Shaping a nanobody to the strands of a bacterial thioesterase-like protein

A surface made of strands and loops poses a mixed chemical problem. Backbone groups and charged side chains give up water when covered, while the nonpolar patches between them call for a close fit. Here that surface belongs to a bacterial fluoroacetyl-CoA-specific thioesterase-like domain-containing protein, and the binder is a nanobody. Nothing is measured in a lab: both the structures and the verdicts on each change are computed.

The target sequence: MKTESLMPGLTRTQTYETGERMRATQLQSDVFSTPAMIGLMEGTCVRLTEPFLDENEQTVGIHVDVYHTAATKIGQSVTITAELLEVKGNKIRYAVTAKNDSGTQIGHGTHWRAVINTKKFSKE

The starting nanobody: EVQLVESGGRLVRTGGSLRLSCAASGFTVSEYVMGWFRQAPGKEREVVAAIFSISGSTWHADFVKGRFTISRDNAKNTVYLQMNSLKPEDTAVYYCAAARDGLFYRRPEGYDYWGQGTQVTVSS

Predicted structure:
């Protein structure tokens, strides 16, 4: 990984449209699920740091500490922001937030990812 | 609709202090990486300081560390640059800039919106 480029404060914001695969299935309602929000948060962290990884590297999630603080109806958009907080060895810590179309913050927290070598990880 | 308006640039003596302000409209400063840049005649625009979206943590270039401080006031949607111990080599046009994706917050190319600049002149 390009350690000099993986600096605190790197930020990526991404807007996602929510759809049926993101619905909270237990509620029998059109509510955006917590697992889907976490998935979008992880994906945004991946996109934030991907440009600074070497060609045989990617990240894998190792810790999630987030709160889902407000409901969002499926069909609305969700905007995720990820900020690089620190790099500790091969591990990267991110801050994450989520907002819906109304501008309401619907989630927040932190996420850790580990940088791995894809040749080693993909071996049987 | 997005505007950044710098103010506070003027002539000051060596060793003096000055505070620059950057009033933002059309977006919320705490949702962006905000930066101060400067450009002396015949030179390239260079980063001075940045303040990060989620954390509110700051970064300062080594040549201003200990002398300049970036800060923001979210209630006023305004970013500041406090400049102390000014030197003649600090003479430049100072620019405020905003980046939704702060992937390259130390480079001018990493910023989406720019103010028109304010002149700071430091006399011997």
């Amino acid at each position: 990984m390009k350690t000099e480029s993986l600096m605190p404060g790197l930020t990526r914001t991404q807007t996602y449209e929510t759809g049926e695969r993101m619905r909270a299935t237990q509620l029998q309602s059109d509510v955006f699920s917590t697992p889907a929000m976490i998935g979008l948060m992880e994906g945004t962290c991946v996109r934030l740091t991907e440009p600074f990884l070497d060609e045989n590297e990617q990240t894998v999630g190792i810790h999630v500490d987030v709160y889902h603080t407000a409901a969002t109806k499926i069909g609305q958009s969700v905007t995720i922001t990820a900020e690089l907080l620190e790099v500790k060895g091969n591990k990267i810590r991110y801050a994450v937030t989520a907002k819906n179309d109304s501008g309401t913050q619907i989630g927040h927290g932190t996420h850790w990812r580990a940088v791995i070598n894809t040749k080693k990880f993909s071996k049987e | 609709e997005v505007q950044l308006v710098e103010s506070g640039g003027r002539l000051v003596r060596t060793g003096g202090s000055l505070r620059l302000s950057c009033a933002a409209s059309g977006f919320t400063v705490s949702e962006y990486v905000m930066g101060w840049f400067r450009q002396a005649p015949g030179k390239e625009r260079e980063v001075v300081a940045a303040i990060f979206s989620i954390s509110g943590s700051t970064w300062h270039a080594d040549f201003v560390k200990g002398r300049f401080t970036i800060s923001r006031d979210n209630a006023k949607n305004t970013v500041y640059l406090q400049m102390n111990s000014l030197k003649p080599e600090d003479t430049a046009v100072y620019y405020c800039a905003a980046a939704r994706d702060g992937l390259f917050y130390r480079r001018p190319e990493g910023y989406d919106y720019w103010g028109q600049g304010t002149q700071v002149t430091v006399s011997s």

Numbering runs sequentially along each chain, with no antibody scheme. The nanobody's CDR1 loop reaches target K99. CDR2 meets target P8 and G9 and the strands around E83 and V96, while CDR3 follows the target from M7 to T15 and touches its L48 and F52. Both chains have an F52, so watch whose is meant. Each step modifies the baseline, the best design so far, and is judged against it.

Q: What does F52L do to the nanobody's predicted affinity?

A: It lowers it sharply. Nanobody F52, in CDR2, rests against target P8 and G9, and with leucine no reliable binding pose emerges. A flat ring probably covers this proline and glycine surface better than a smaller, branched side chain. The baseline stands.

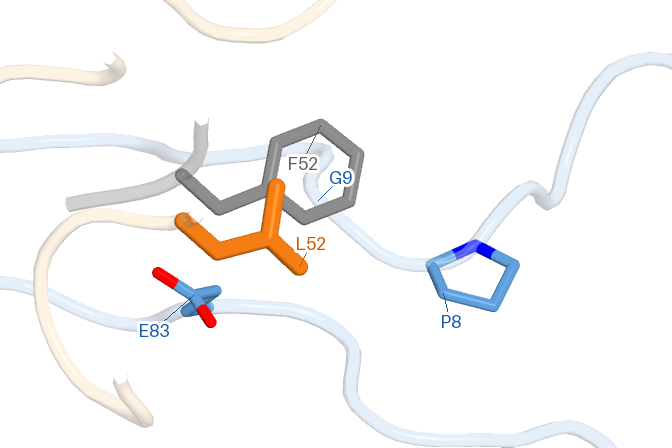
F52L beside target P8, G9 and E83, with the old side chain gray, the new one orange and target residues blue. Here and below, any dashes link polar atoms that lie close in one sampled model; only those that persist from model to model count as bonds in the text.

Q: Is binding lost with S53Q and G102E together?

A: Yes, predicted binding declines steeply, and neither is kept. In CDR2, S53 only grazes target T11, T81 and E83, while G102 in CDR3 hydrogen bonds to target T11, backbone to backbone. The variant cannot be placed with confidence. Longer side chains may crowd this close approach, though either change could be responsible.

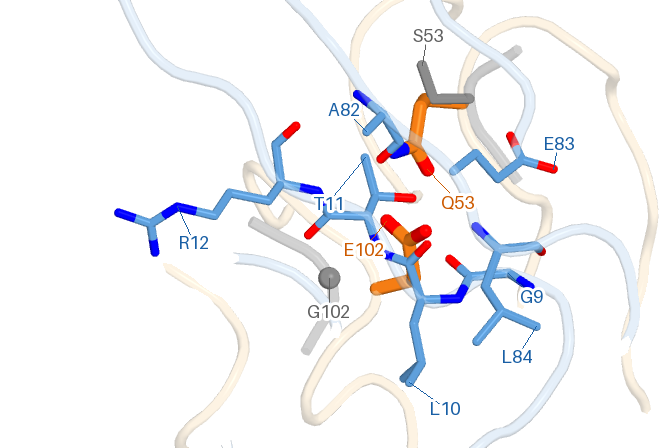
G102E and S53Q laid onto the earlier pose, near target G9 to R12 and A82 to L84.

Q: How does D101Y affect the thermodynamic favourability of binding?

A: It goes far down in the prediction, so aspartate stays. D101 in CDR3 lies against target R12 and hydrogen bonds to the backbone of target T13. Tyrosine leaves the pose uncertain, perhaps because its bulky ring cannot put a polar group in the same spot.

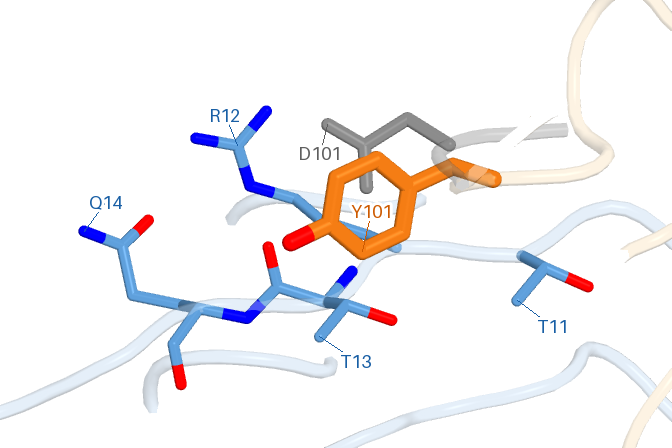
D101Y overlaid on the earlier pose, with target T11 to Q14.

Q: Is the variant with S55Q and R100Y a weaker or stronger partner?

A: Much weaker, the prediction suggests, and both changes are dropped. S55 in CDR2 hydrogen bonds to target E83, and R100 in CDR3 touches target T13 and hydrogen bonds to T15. No dependable complex replaces that arrangement. Disturbed polar contacts are a plausible cause, but the two effects cannot be separated.

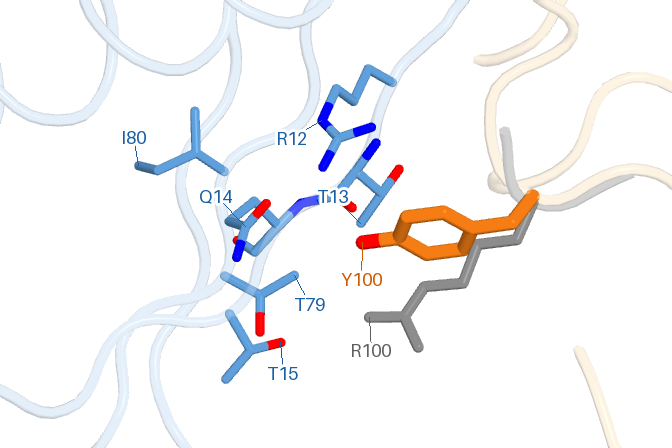
R100Y laid onto the earlier pose, near target R12 to T15, T79 and I80.

Q: Is binding worse or better with R106Y?

A: Far worse, as modelled, so the baseline holds. R106 in CDR3 leans on target M7, whereas the tyrosine variant has no convincing pose. Arginine's flexible chain may follow the methionine in a way a rigid ring cannot, although this contact hardly explains so large a drop.

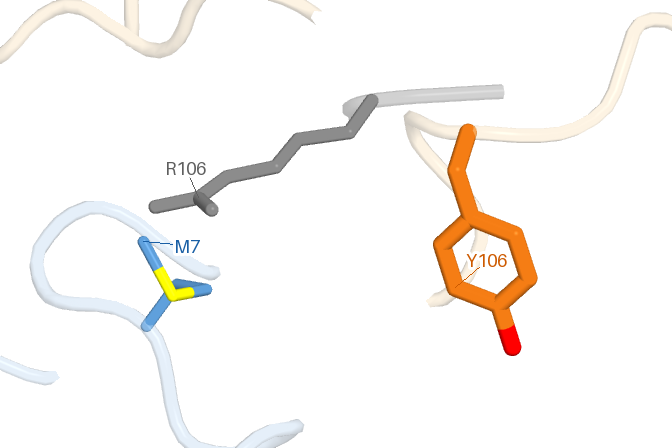
R106Y beside target M7.

Q: What does F104Y do to affinity for the target?

A: It raises the predicted affinity, and Y104 enters the baseline. This CDR3 ring sits against target F52 both before and after. Tyrosine keeps the aromatic surface and adds a hydroxyl, which might suit a partly exposed position, but no new contact accounts for the gain.

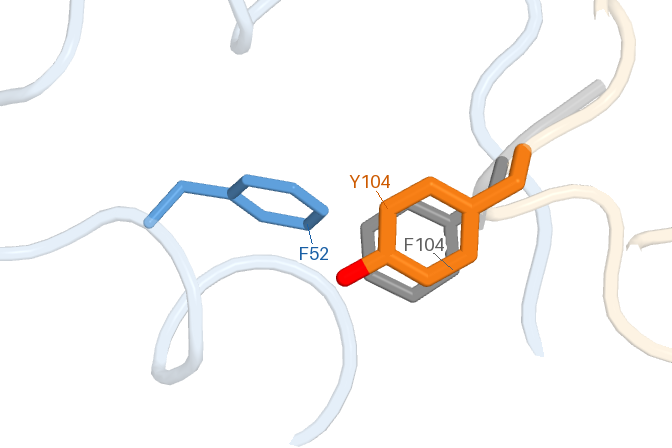
F104Y beside target F52.

Q: Does E31Q cost the nanobody any binding?

A: Yes, computed binding falls heavily, and the change is discarded. E31 in CDR1 lies against target K99 and forms a salt bridge with it. Glutamine is nearly the same shape but neutral, and it yields no trustworthy pose. That points to the negative charge as the useful feature.

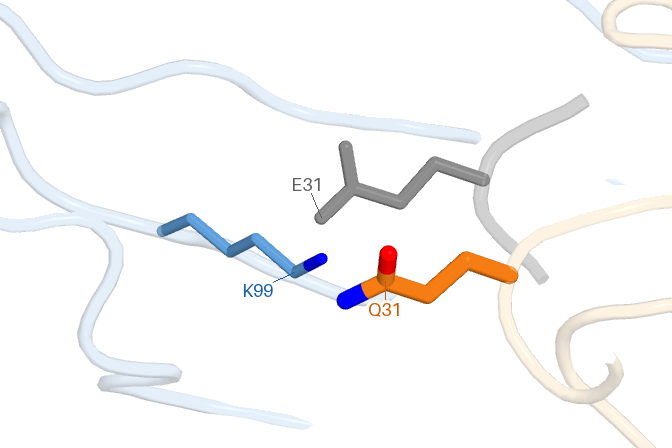
E31Q beside target K99.

Q: How does the favourability of binding respond to Y105D?

A: It is predicted to drop a long way, so tyrosine stays. Y105 in CDR3 covers target M7, G9 and L10 and hydrogen bonds to the backbone of P8. With aspartate the placement is unresolved. A short, charged side chain presumably can neither cover that patch nor donate the bond.

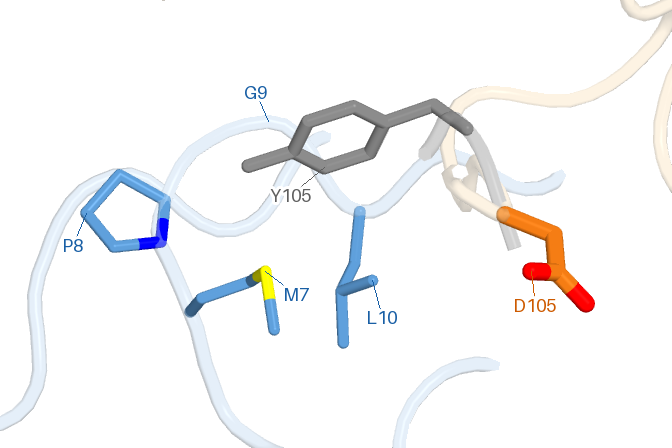
Y105D overlaid on the earlier pose, with target M7 to L10.

Q: Do E31D and R100I together make a weaker or stronger partner?

A: Stronger, by the prediction, and both join the baseline. D31 keeps the salt bridge to target K99, though it loses glutamate's packing there. I100 only brushes target T13, where arginine sat closely, and nanobody I54 loses a contact with target A82. These thinner contacts do not explain the gain, and neither change can take the credit alone.

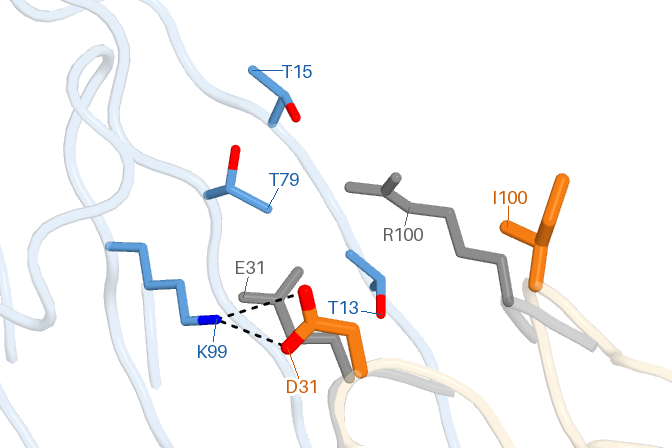
R100I and E31D with target T13, T15, T79 and K99.

Q: Does L103Y make binding worse or better?

A: Much worse in the model, so leucine remains. L103 in CDR3 nestles against target F52, a natural pairing of nonpolar groups. The tyrosine variant finds no reliable pose, possibly because the space accepts neither a larger ring nor a hydroxyl.

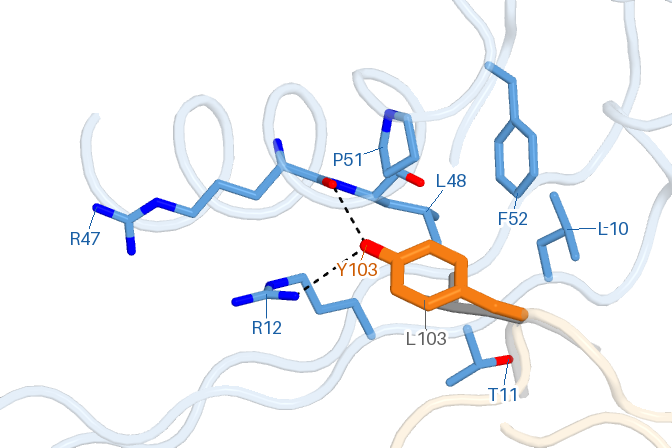
L103Y among target L10 to R12, R47, L48, P51 and F52.

Q: What happens to affinity with I54L?

A: Predicted affinity falls sharply, and the baseline is unchanged. I54 in CDR2 fits against target T81, E83, A95, V96 and T97, with a backbone hydrogen bond to E83. Leucine has the same atoms but branches farther from the backbone, and the complex becomes uncertain. Shape seems to matter here beyond simple greasiness.

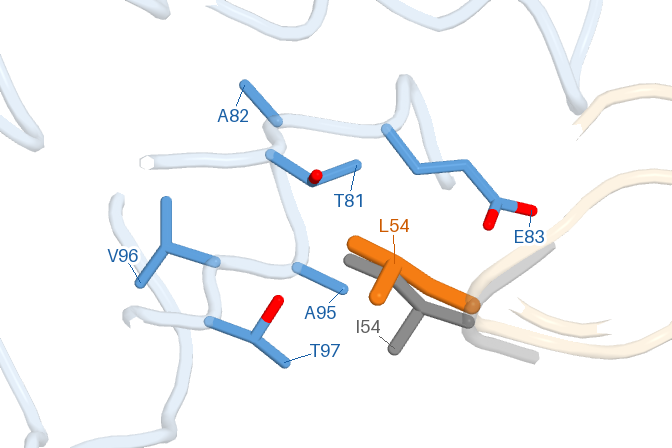
I54L against target T81 to E83 and A95 to T97.

Q: Is binding lost with D101Q?

A: No, predicted binding improves, and Q101 is carried forward. Like aspartate, it touches target R12 and hydrogen bonds to the backbone of target T13, so the contacts leave the gain unexplained. Negative charge is apparently unnecessary, even beside an arginine. Taken with D101Y, this suggests a preference for a slim polar side chain.

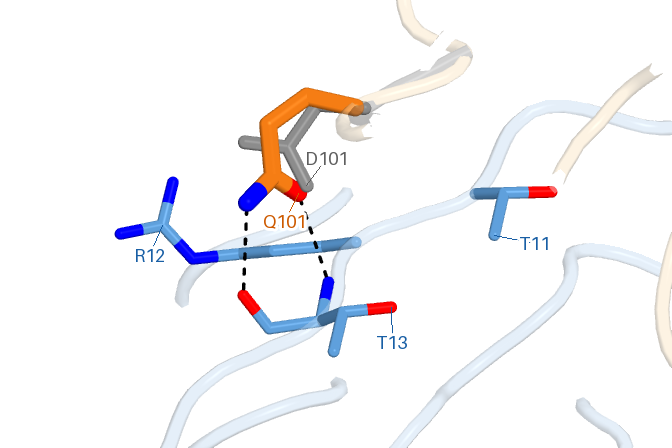
D101Q beside target T11, R12 and T13.

Q: How do G102L and Y105F together affect the favourability of binding?

A: It goes down greatly, as computed, and neither is adopted. In the baseline, G102 pairs with the backbone of target T11, while Y105 spans target M7 to L10 and bonds to the backbone of P8. The variant has no credible pose. Leucine may obstruct the backbone pairing, and phenylalanine lacks a hydroxyl to donate a bond. Either could be enough.

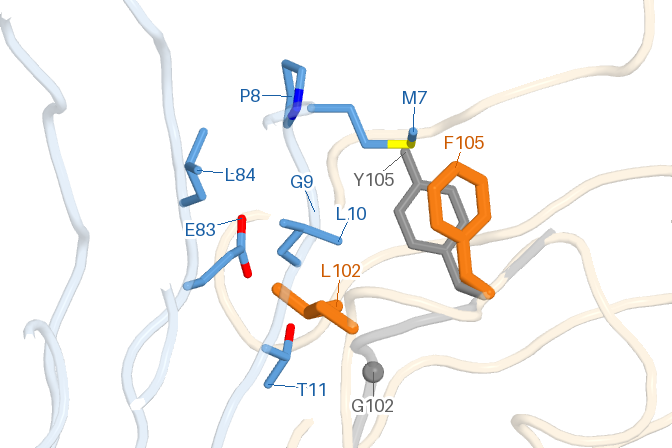
Y105F and G102L laid onto the earlier pose, near target M7 to T11, E83 and L84.

Q: Is the Y105S variant a weaker or stronger partner?

A: Far weaker, it appears from the model, so Y105 stays. Serine retains a hydroxyl but gives no secure placement. It is probably too short to reach the backbone of target P8, and it has no ring to spread over target M7 to L10.

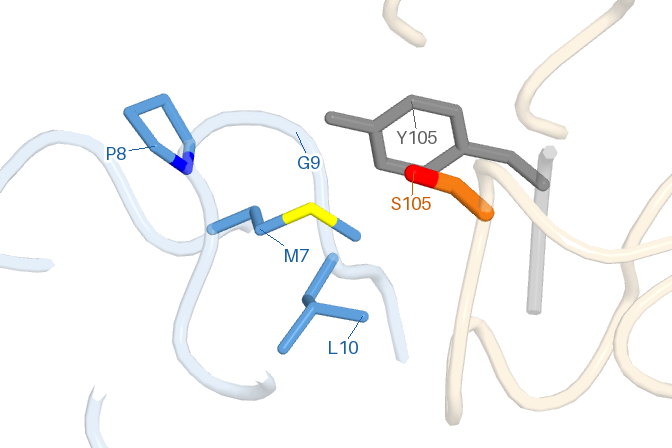
Y105S beside target M7, P8, G9 and L10.

Q: Is binding worse or better with S53E?

A: Predicted binding is much worse, and serine is retained. In this baseline, S53 has a backbone hydrogen bond with target E83, while glutamate leaves the pose in doubt. Repulsion from E83 is possible, and so is crowding, which would also fit the earlier variant containing S53Q.

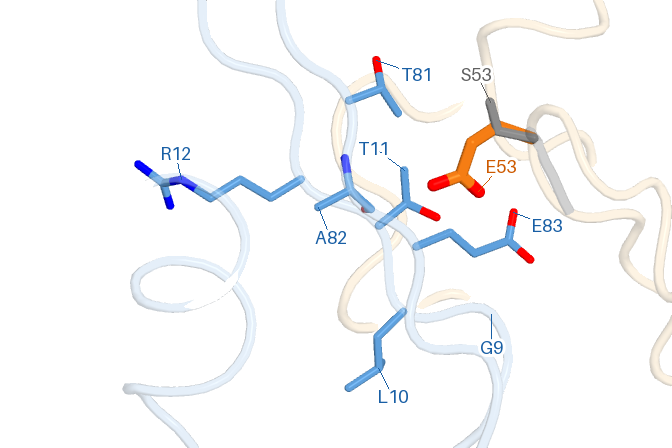
S53E overlaid on the earlier pose, with target G9 to R12 and T81 to E83.

Q: What does S55A do to the nanobody's affinity?

A: It greatly lowers the expected affinity and is set aside. S55 holds target E83 through both backbone and side-chain hydrogen bonding, and the alanine variant cannot be positioned reliably. Since alanine removes only the hydroxyl, that group's bond to E83 looks important.

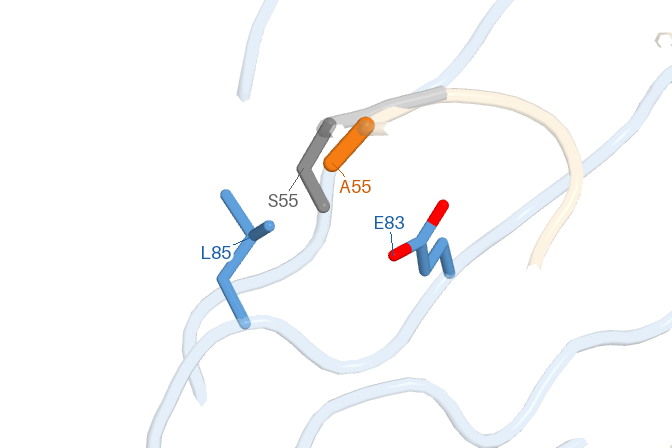
S55A beside target E83 and L85.

Q: Is any binding given up with S53P?

A: No, modelled binding improves, and this becomes the baseline. Serine's backbone hydrogen bond to target E83 gives way to proline resting on target T11. Nanobody F52 gains contact with target E83, while Q101 stops packing against target R12 and Y104 against target F52. Compact, rigid proline may steady CDR2 where longer side chains do not fit.

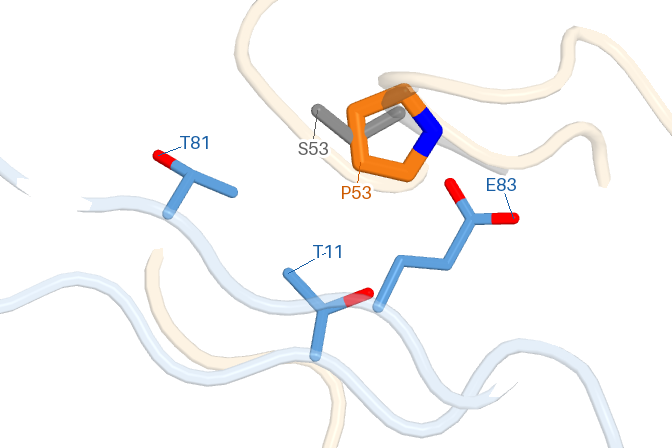
S53P with target T11, T81 and E83.

That design is the best of the series. It carries E31D, S53P, R100I, D101Q and F104Y, ranks far above the start and has a confidently predicted interface.

Its sequence: EVQLVESGGRLVRTGGSLRLSCAASGFTVSDYVMGWFRQAPGKEREVVAAIFPISGSTWHADFVKGRFTISRDNAKNTVYLQMNSLKPEDTAVYYCAAAIQGLYYRRPEGYDYWGQGTQVTVSS

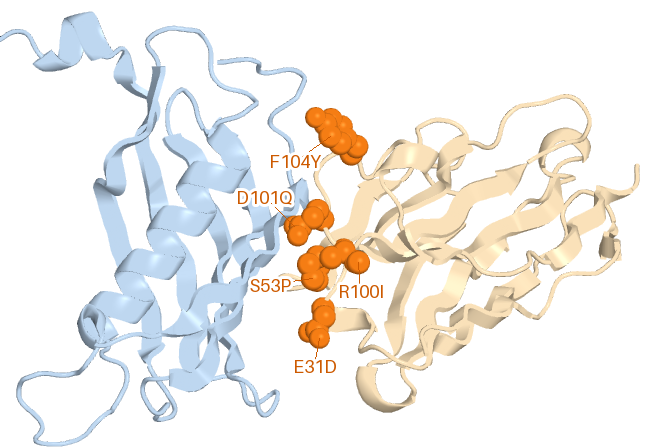
The whole final complex, with the target pale blue, the nanobody pale orange and side chains that differ from the start as orange spheres.

So what does this target want? In CDR1, the predictions favor a negative charge at position 31, facing target K99. In CDR2, they favor phenylalanine at 52 over target P8 and G9, compact proline at 53 beside T11, isoleucine at 54 across the strands, and a serine hydroxyl at 55 for target E83.

In CDR3, the favored arrangement has glutamine at 101 and glycine at 102 bonding to the target backbone at T13 and T11, although glycine is only ever replaced alongside another change. Leucine at 103 meets target F52, tyrosine at 105 offers both ring and hydroxyl to the stretch around target P8, and arginine at 106 lies against target M7. Tyrosine is preferred at 104 for no clear structural reason, and arginine is dispensable at 100, at least in the company of D31.

The predictions argue against neutralising nanobody position 31, putting a long acidic side chain at 53, shrinking 52, 55 or 105, and introducing tyrosine at 101, 103 or 106. Even moving a branch at 54 is costly. As modelled, this surface rewards closely matched shapes, with polar groups placed where the target's backbone and charges can meet them.